# A Minibinder Against a Naegleria EF-Hand Protein

The starting design is an 86-residue helical minibinder that rests its first and third helices on an EF-hand domain-containing protein from *Naegleria*. None of the binders described here has been made or assayed, and both their structures and their effects on binding are computed.

Target sequence: MKNRSFAPEQVQQFIGAFSQFDTEGDGSIDVRQVGHLMFLIGLTPSEEEVTNIMNEIEQANGDLIQRKRIEEAQMNEEEMEEPTIRMGFIDFLNKLEDFKNIHPEQFVAIESNMSDELQ

Starting binder: SAEEEVDEAIEKIDAILDSAEDPDEADKLEDLHYDALDELFDALDALDDLDDEDDEDIIEAKLDIKSIANRVIMRVGKAAEKIARR

In silico complex, binder last:
């Protein structure tokens, strides 16, 4: 059934929007763009909701990024770079499912806008 | 888990392919589909070859699987969008 999943047409819509922020072409975006991406899709998350999504992604990736920093610092201190937290498309879809569970009404509006009722 | 990520990627790819109605579109996407499956299963095989005591190699393999899954879904979806009507 479809209670927690998106229709194929919606997934393609999200891919199109996500690709506009995927400047590296690697299937990921800077997590700080997630709020702008959600607005592009037609959603209206609060600042708190956007911040919570960003924090969740940062915590999920924190251990992996910290490990890479330690490796680089041990051998190349002068080349240490501040890591950018990236959000993959699958992670984005999972956060959209979470958001849909909280605000299902916003996704009804998106379905209405998909077909563009202008003639 | 890595297997869950691959299953999710395959499910999303299947959904995109199911929405393709043009036979020419389906043929072009089929090649991407097989390439995607090959890449994902190769990554899982590489992970399965690793011992739990090789934490750095396991982390890197899991990052590779996530990266591959994300790239594959985006590539298939973008190809479907370019081929399909606007």
């Amino acid at each position: 059934m479809k209670n927690r999943s998106f229709a194929p047409e919606q997934v393609q819509q999200f891919i199109g929007a996500f690709s506009q922020f995927d400047t590296e072409g690697d299937g990921s975006i800077d997590v700080r763009q997630v709020g702008h991406l959600m607005f592009l899709i037609g959603l209206t998350p609060s600042e708190e909701e956007v911040t919570n999504i960003m924090n969740e992604i940062e915590q999920a990736n924190g251990d992996l990024i910290q490990r890479k920093r330690i490796e680089e610092a041990q051998m190349n201190e002068e080349e240490m770079e501040e890591p950018t937290i990236r959000m993959g498309f699958i992670d984005f879809l999972n956060k959209l499912e979470d958001f849909k569970n909280i605000h299902p009404e916003q996704f009804v509006a998106i379905e209405s806008n998909m077909s563009d009722e202008l003639q | 888990s890595a297997e869950e990520e691959v299953d999710e990627a395959i499910e999303k790819i299947d959904a995109i392919l199911d929405s393709a109605e043009d036979p020419d579109e389906a043929d072009k996407l089929e090649d991407l589909h097989y390439d995607a499956l090959d890449e994902l299963f190769d990554a899982l095989d590489a992970l399965d070859d690793l011992d739990d005591e090789d934490d750095e190699d396991i982390i890197e393999a899991k990052l590779d699987i996530k990266s591959i899954a994300n790239r594959v879904i985006m590539r298939v979806g973008k190809a479907a969008e370019k081929i399909a009507r606007r």

On binder helix 1, Glu8, Lys12, Ala15 and Ile16 lie against target Ile90, Leu93, Pro8 and Ile15, respectively, while Ser19 hydrogen-bonds to target Gln12. On helix 3, binder Asn70 hydrogen-bonds to the backbone of target Phe89 and Ile90, and binder Met74 nestles among target Ile15, Phe18, Ser19 and Phe89. Each step mutates the current lead, the best binder up to that point.

## Along helices 1 and 3

Step 1 combines Ala15→Leu in helix 1 with Glu81→Leu in helix 3, and predicted affinity increases. Leu15 keeps alanine's contact with target Pro8 and extends to target Val11. Leu81 grazes target Gln12 and Gly16, where glutamate only brushed the latter. Added nonpolar surface plausibly helps, though the two contributions cannot be separated. Both leucines are carried forward.

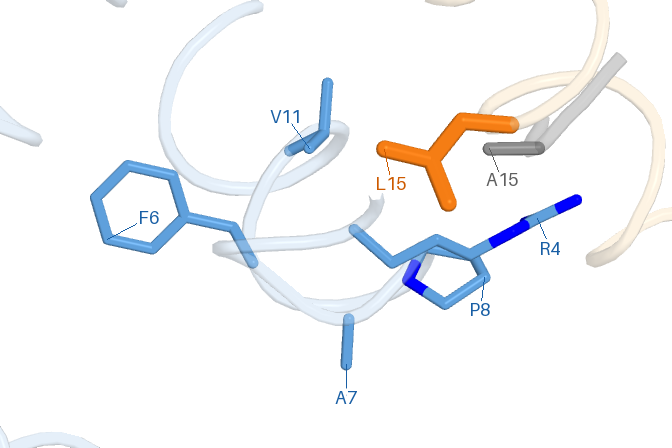
Ala15→Leu near target Pro8 and Val11, with the old side chain in gray, the new one in orange and target residues in blue. These views use one predicted model apiece and draw its polar contacts as dashes; only those that persist from model to model count as bonds in the text.

Step 2, Glu56→Ser with Ile73→Met in helix 3, is predicted to impair binding. Ser56 replaces a like-charge approach to target Glu71 with a hydrogen bond, but gives up a salt bridge to target Arg67. Met73 covers target Phe89 and Ile90 as isoleucine did. The lost bridge or methionine's greater flexibility could be responsible, and the lead stays.

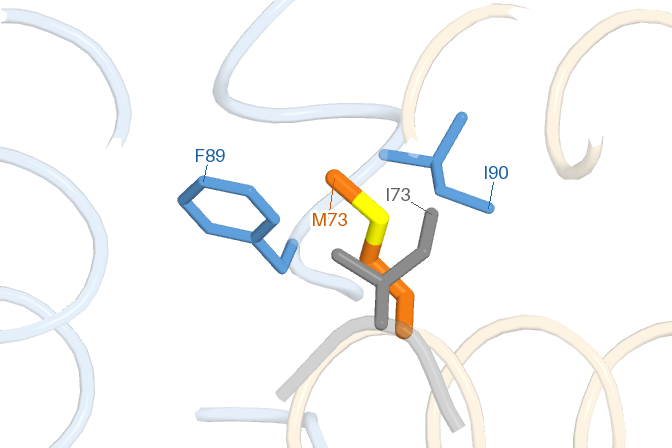
Ile73→Met beside target Phe89 and Ile90.

In step 3, Lys66→Leu and Leu81→Ile are together predicted to diminish binding. Lys66 only skims target Asn61 and Asp91, and leucine there finds no lasting partner. Ile81 actually sits more closely against target Gln12 and Ile15. Removing a positive charge near an aspartate may outweigh that packing. Neither mutation is kept.

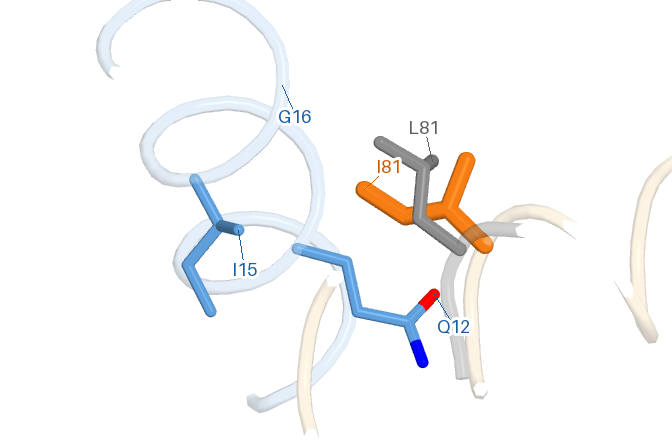
Leu81→Ile beside target Gln12, Ile15 and Gly16.

Step 4 introduces Glu11→Tyr and Ser19→Thr in helix 1, a pair predicted to boost binding. Where glutamate hardly reached target Asn3, tyrosine lays its broad side chain against target Arg4. Thr19 retains the hydrogen bond to target Gln12 and, with an extra methyl group, also packs against that residue and target Pro8. Elsewhere, binder Leu81 settles onto target Gln12 and Ile15, although binder Leu15 leaves target Val11 and binder Glu8 loses a hydrogen bond to target Asn94. This design becomes the current lead.

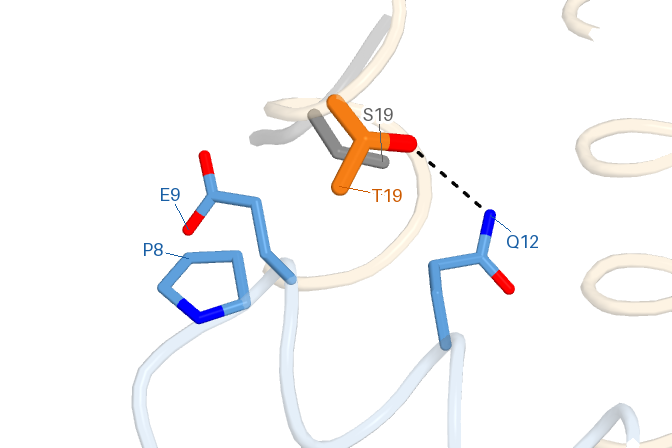
Ser19→Thr beside target Pro8, Glu9 and Gln12.

With Lys12→Trp and Arg71→Ala in step 5, predicted affinity is essentially unchanged. Tryptophan adds target Arg4 and Val11 to lysine's contact with target Leu93, while position 71 stays at the fringe of target Asp26 and Gly27. The wider footprint brings no evident net gain, so the lead is retained.

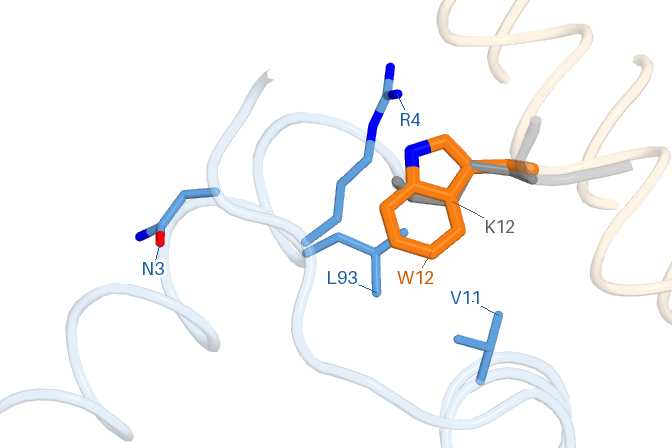
Lys12→Trp among target Asn3, Arg4, Val11 and Leu93.

## The start of helix 1 and other sites

Step 6 pairs Glu8→His with Glu56→Tyr, and predicted affinity decreases sharply. Glu8, early in helix 1, has only a glancing contact with target Asn3 in the current lead; histidine instead brushes target Ile90 and Asn94. Tyr56 loosens glutamate's packing against target Arg67. Either substitution could carry the cost, and both are dropped.

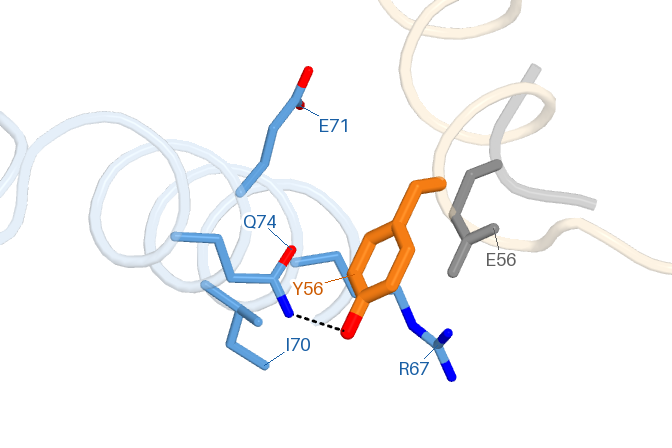
Glu56→Tyr near target Arg67, Ile70 and Glu71.

Step 7 makes Glu8→Leu alone and is predicted to impair binding severely. Leucine trades the faint touch on target Asn3 for equally faint ones on target Ile90 and Asn94. These contacts do not explain so large an effect, but the single mutation shows that the prediction is sensitive to this position. Glu8 stays.

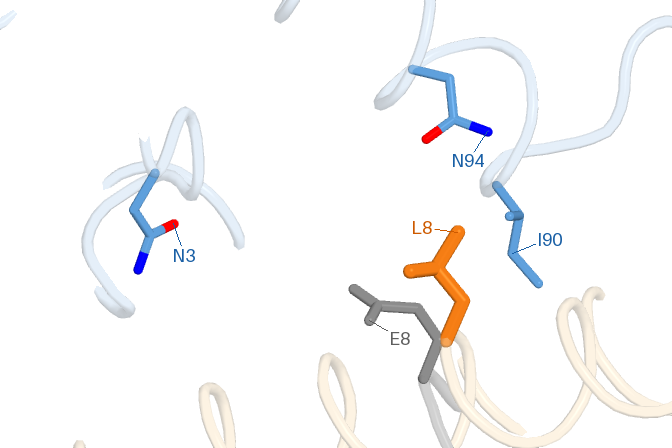
Glu8→Leu near target Asn3, Ile90 and Asn94.

For step 8, Glu8→Val with Thr19→Asp, the result is a large decrease in predicted affinity. Valine scarcely reaches target Ile90. Asp19 still hydrogen-bonds to target Gln12, but loses threonine's packing and brings a negative charge close to target Glu9. Repulsion may compound the loss of Glu8, and the pair is discarded.

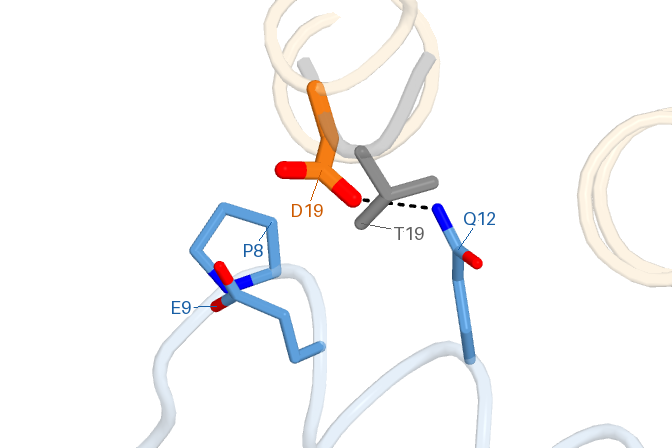
Thr19→Asp beside target Pro8, Glu9 and Gln12.

## Helix 3 and the far end of helix 1

Step 9, Asn70→Gln plus Leu81→Gln, is predicted to diminish binding greatly. Before the change, Asn70 fits against target Gly27 and Gly88 while bonding to the backbone of target Phe89 and Ile90, and Leu81 covers target Gln12 and Ile15. The mutant cannot be placed reliably, so its contacts are unknown. Backbone hydrogen bonds demand precise geometry, which a longer amide might upset, but the loss of leucine may also matter. The lead stands.

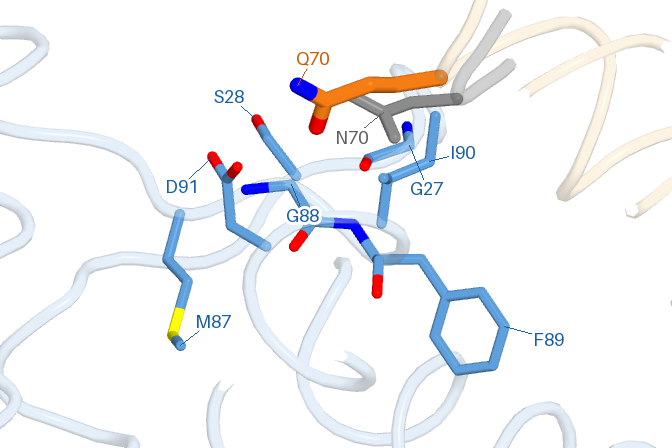
Asn70→Gln near target Gly27, Gly88, Phe89 and Ile90.

Predicted affinity decreases in step 10, which makes only Thr19→Ala. Alanine still touches target Pro8 and Gln12 but has no hydroxyl to offer the glutamine. The hydrogen bond therefore appears to contribute, and threonine is retained.

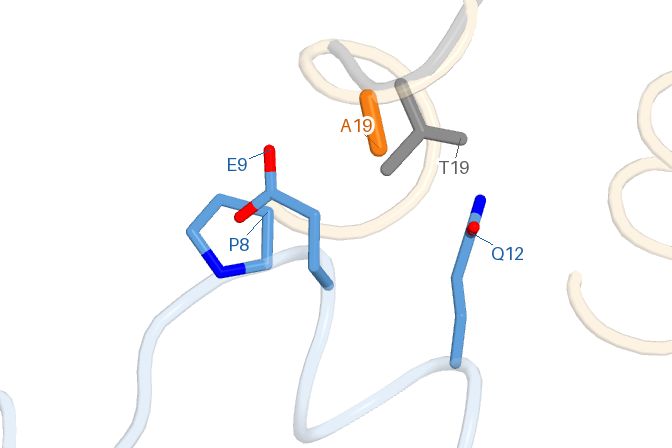
Thr19→Ala beside target Pro8, Glu9 and Gln12.

Step 11 brings Leu17→Ile and Met74→Ile, which are predicted to impair binding. Position 17 has no persistent target contact with either side chain. Ile74 keeps target Ile15, Phe18, Gly27 and Phe89 but loses target Ser19. Methionine's longer, unbranched chain may fit this hollow better, although an indirect effect from position 17 remains possible. Neither change is adopted.

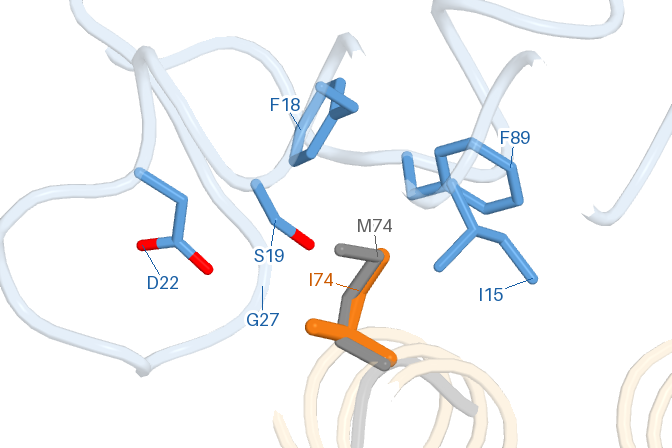
Met74→Ile among target Ile15, Phe18, Ser19, Gly27 and Phe89.

When step 12 combines Glu8→Met and Ile16→Val, predicted affinity decreases steeply. The modelled binding arrangement is too uncertain for new contacts to be read. Shortening Ile16 could weaken its packing on target Ile15, yet step 7 shows that replacing Glu8 can suffice for a large predicted loss. The lead is unchanged.

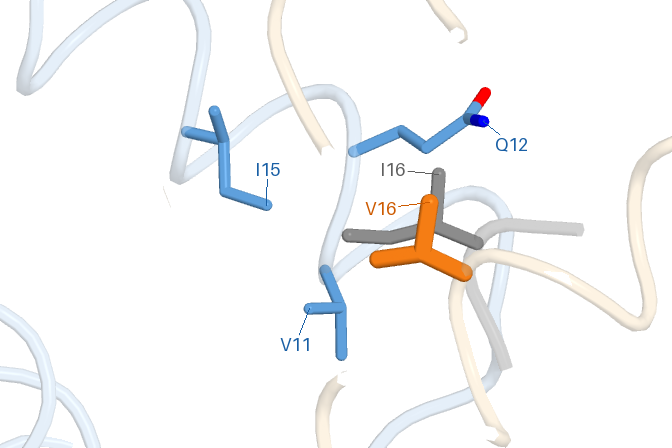
Ile16→Val near target Val11, Gln12 and Ile15.

Step 13 makes Thr19→Ser and Ile59→Glu, and is predicted to diminish binding. Serine preserves the hydrogen bond to target Gln12 without threonine's packing. In helix 3, Glu59 abandons isoleucine's contact with target Leu64 and only grazes target Arg67. Both sites shed nonpolar contact, which a new salt bridge between binder Glu8 and target Arg4 apparently cannot offset. Both mutations are set aside.

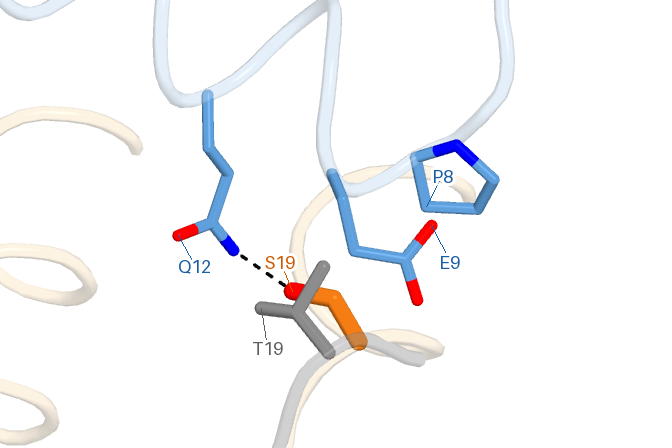
Thr19→Ser beside target Pro8, Glu9 and Gln12.

In step 14, Thr19→Asp by itself is predicted to impair binding. Aspartate touches target Pro8, but here misses the hydrogen bond to target Gln12 and again lies near the like charge of target Glu9. The predicted loss is smaller than in step 8, consistent with an added cost from Glu8→Val there. Thr19 remains.

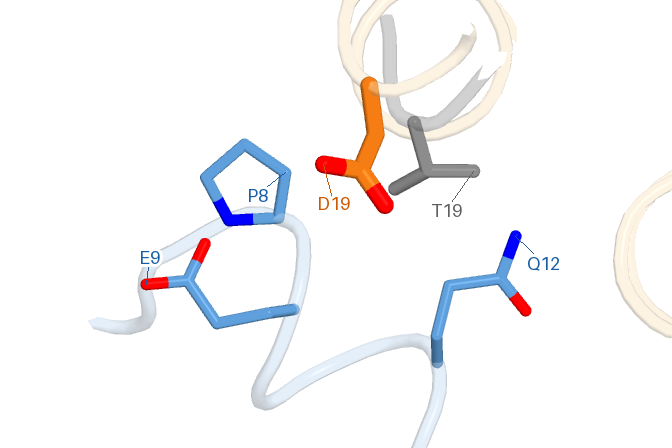
Thr19→Asp next to target Pro8, Glu9 and Gln12.

## Around target Leu93 and the flanks of helix 3

Step 15 is the single mutation Lys12→Ile, which is predicted to improve binding. Both side chains pack against target Leu93, but isoleucine does so without bringing a charge or a long flexible chain to a hydrophobic surface, a likely reason for the gain. Binder Asp18 also comes to rest on target Pro8, while binder Glu5 approaches the like-charged target Asp91. Ile12 joins the current lead.

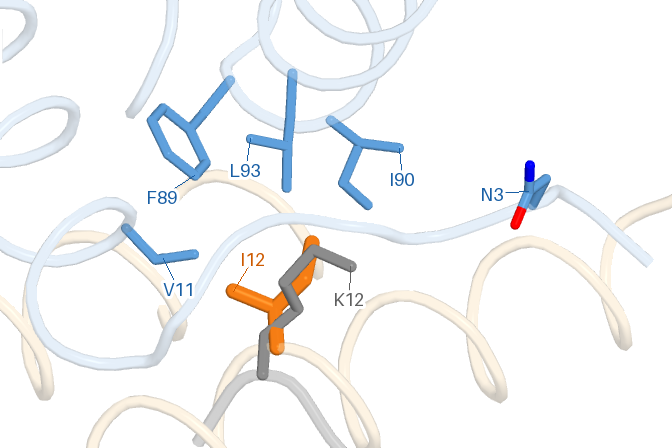
Lys12→Ile near target Val11, Phe89, Ile90 and Leu93.

Glu60→Ile and Arg71→Phe, in step 16, leave predicted affinity about level. Ile60 forfeits a salt bridge to target Lys68, while Phe71 packs against target Asp26, which arginine only skimmed. The effects may cancel, or both may be small. The lead does not change.

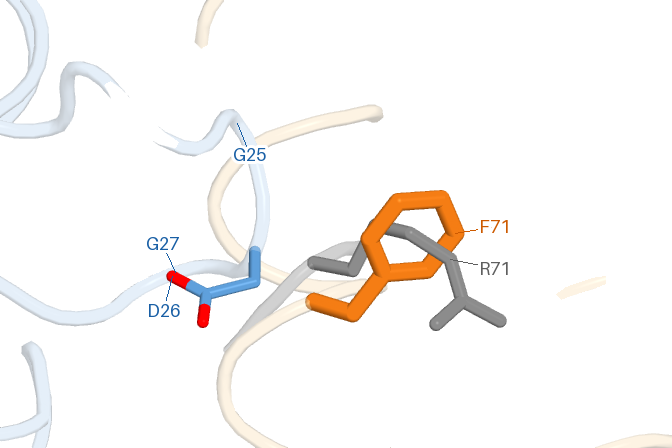
Arg71→Phe beside target Gly25, Asp26 and Gly27.

Step 17 couples Ile73→Leu with Leu81→Tyr, and predicted affinity decreases. Leu73 keeps isoleucine's partners, target Phe89 and Ile90. Tyr81 stays on target Gln12 but shifts from target Ile15 to Gly16. Losing that hydrophobic partner, or altering the fit at position 73, could account for the result. Neither is carried forward.

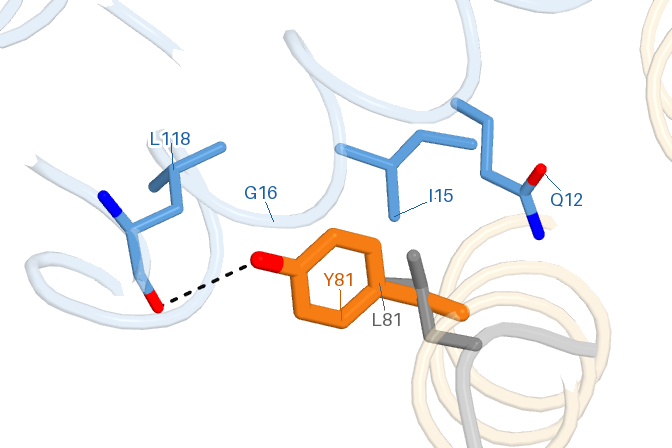
Leu81→Tyr near target Gln12, Ile15 and Gly16.

Step 18, Ala9→Met with Lys66→Thr, is predicted to diminish binding. Methionine, like alanine, merely brushes target Ile90, and neither residue at position 66 holds a steady contact. Direct contacts offer little explanation, although step 3 also removed Lys66 and fared similarly. The lead is kept.

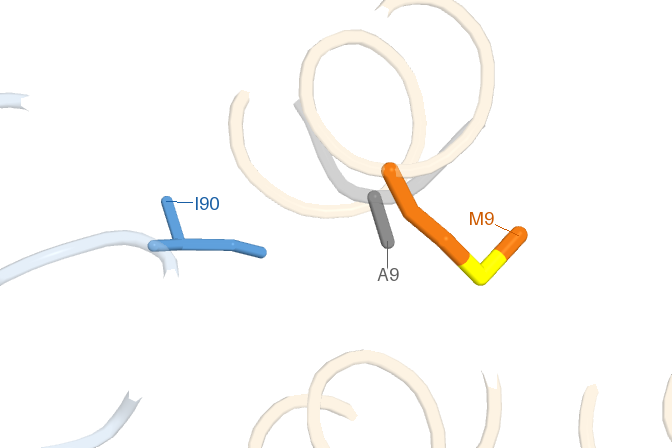
Ala9→Met near target Ile90.

Step 19 applies Ile12→Val and Ser67→Lys, with no appreciable change in predicted affinity. The smaller valine lightly touches target Asn3, Val11, Phe89 and Leu93 instead of packing firmly on the last. Lys67 remains as marginal to target Asp26 as serine was. Valine seems tolerated in this pairing, but Ile12 and Ser67 stay.

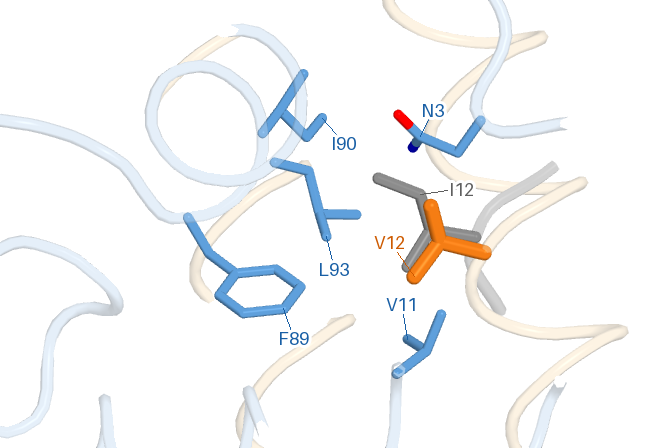
Ile12→Val near target Asn3, Val11, Phe89 and Leu93.

## The complete interface

The best design overall is that of step 15, carrying Glu11→Tyr, Lys12→Ile, Ala15→Leu, Ser19→Thr and Glu81→Leu. It is predicted to bind far better than the starting design, and its interface is modelled with confidence.

Final binder: SAEEEVDEAIYIIDLILDTAEDPDEADKLEDLHYDALDELFDALDALDDLDDEDDEDIIEAKLDIKSIANRVIMRVGKAALKIARR

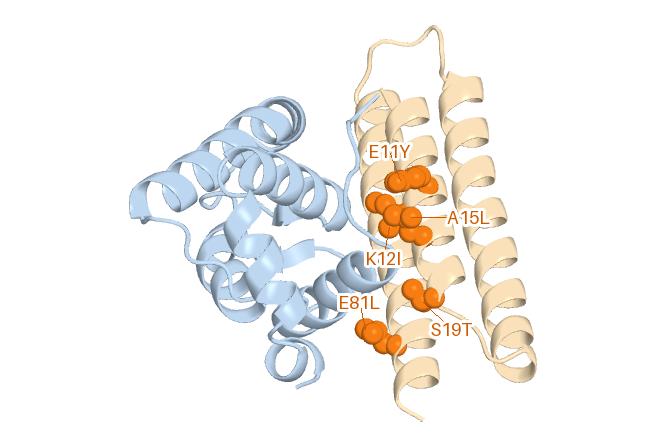
The final complex, with the target in pale blue, the binder in pale orange and side chains that differ from the start as orange spheres.

On binder helix 1, the predictions favor a compact hydrophobic residue at position 12, against target Leu93, and threonine at position 19, which both packs on target Pro8 and hydrogen-bonds to target Gln12. Tyr11 over target Arg4 and Leu15 on target Pro8 belong to favored pairs, though neither was tested alone. Glu8 is best preserved: every design replacing it has much lower predicted affinity, for reasons the contacts leave unclear.

On binder helix 3, the predictions favor keeping Asn70 for its backbone hydrogen bonds, Ile73 and Met74 around target Phe89, Ile59 against target Leu64, and Leu81 over target Gln12 and Ile15. Glu56 and Lys66 also seem worth retaining, although all these helix 3 preferences rest on paired mutations. The predictions argue against a negative charge near target Glu9 and against giving up nonpolar packing, and they give little reason to add bulk simply to touch more of the target.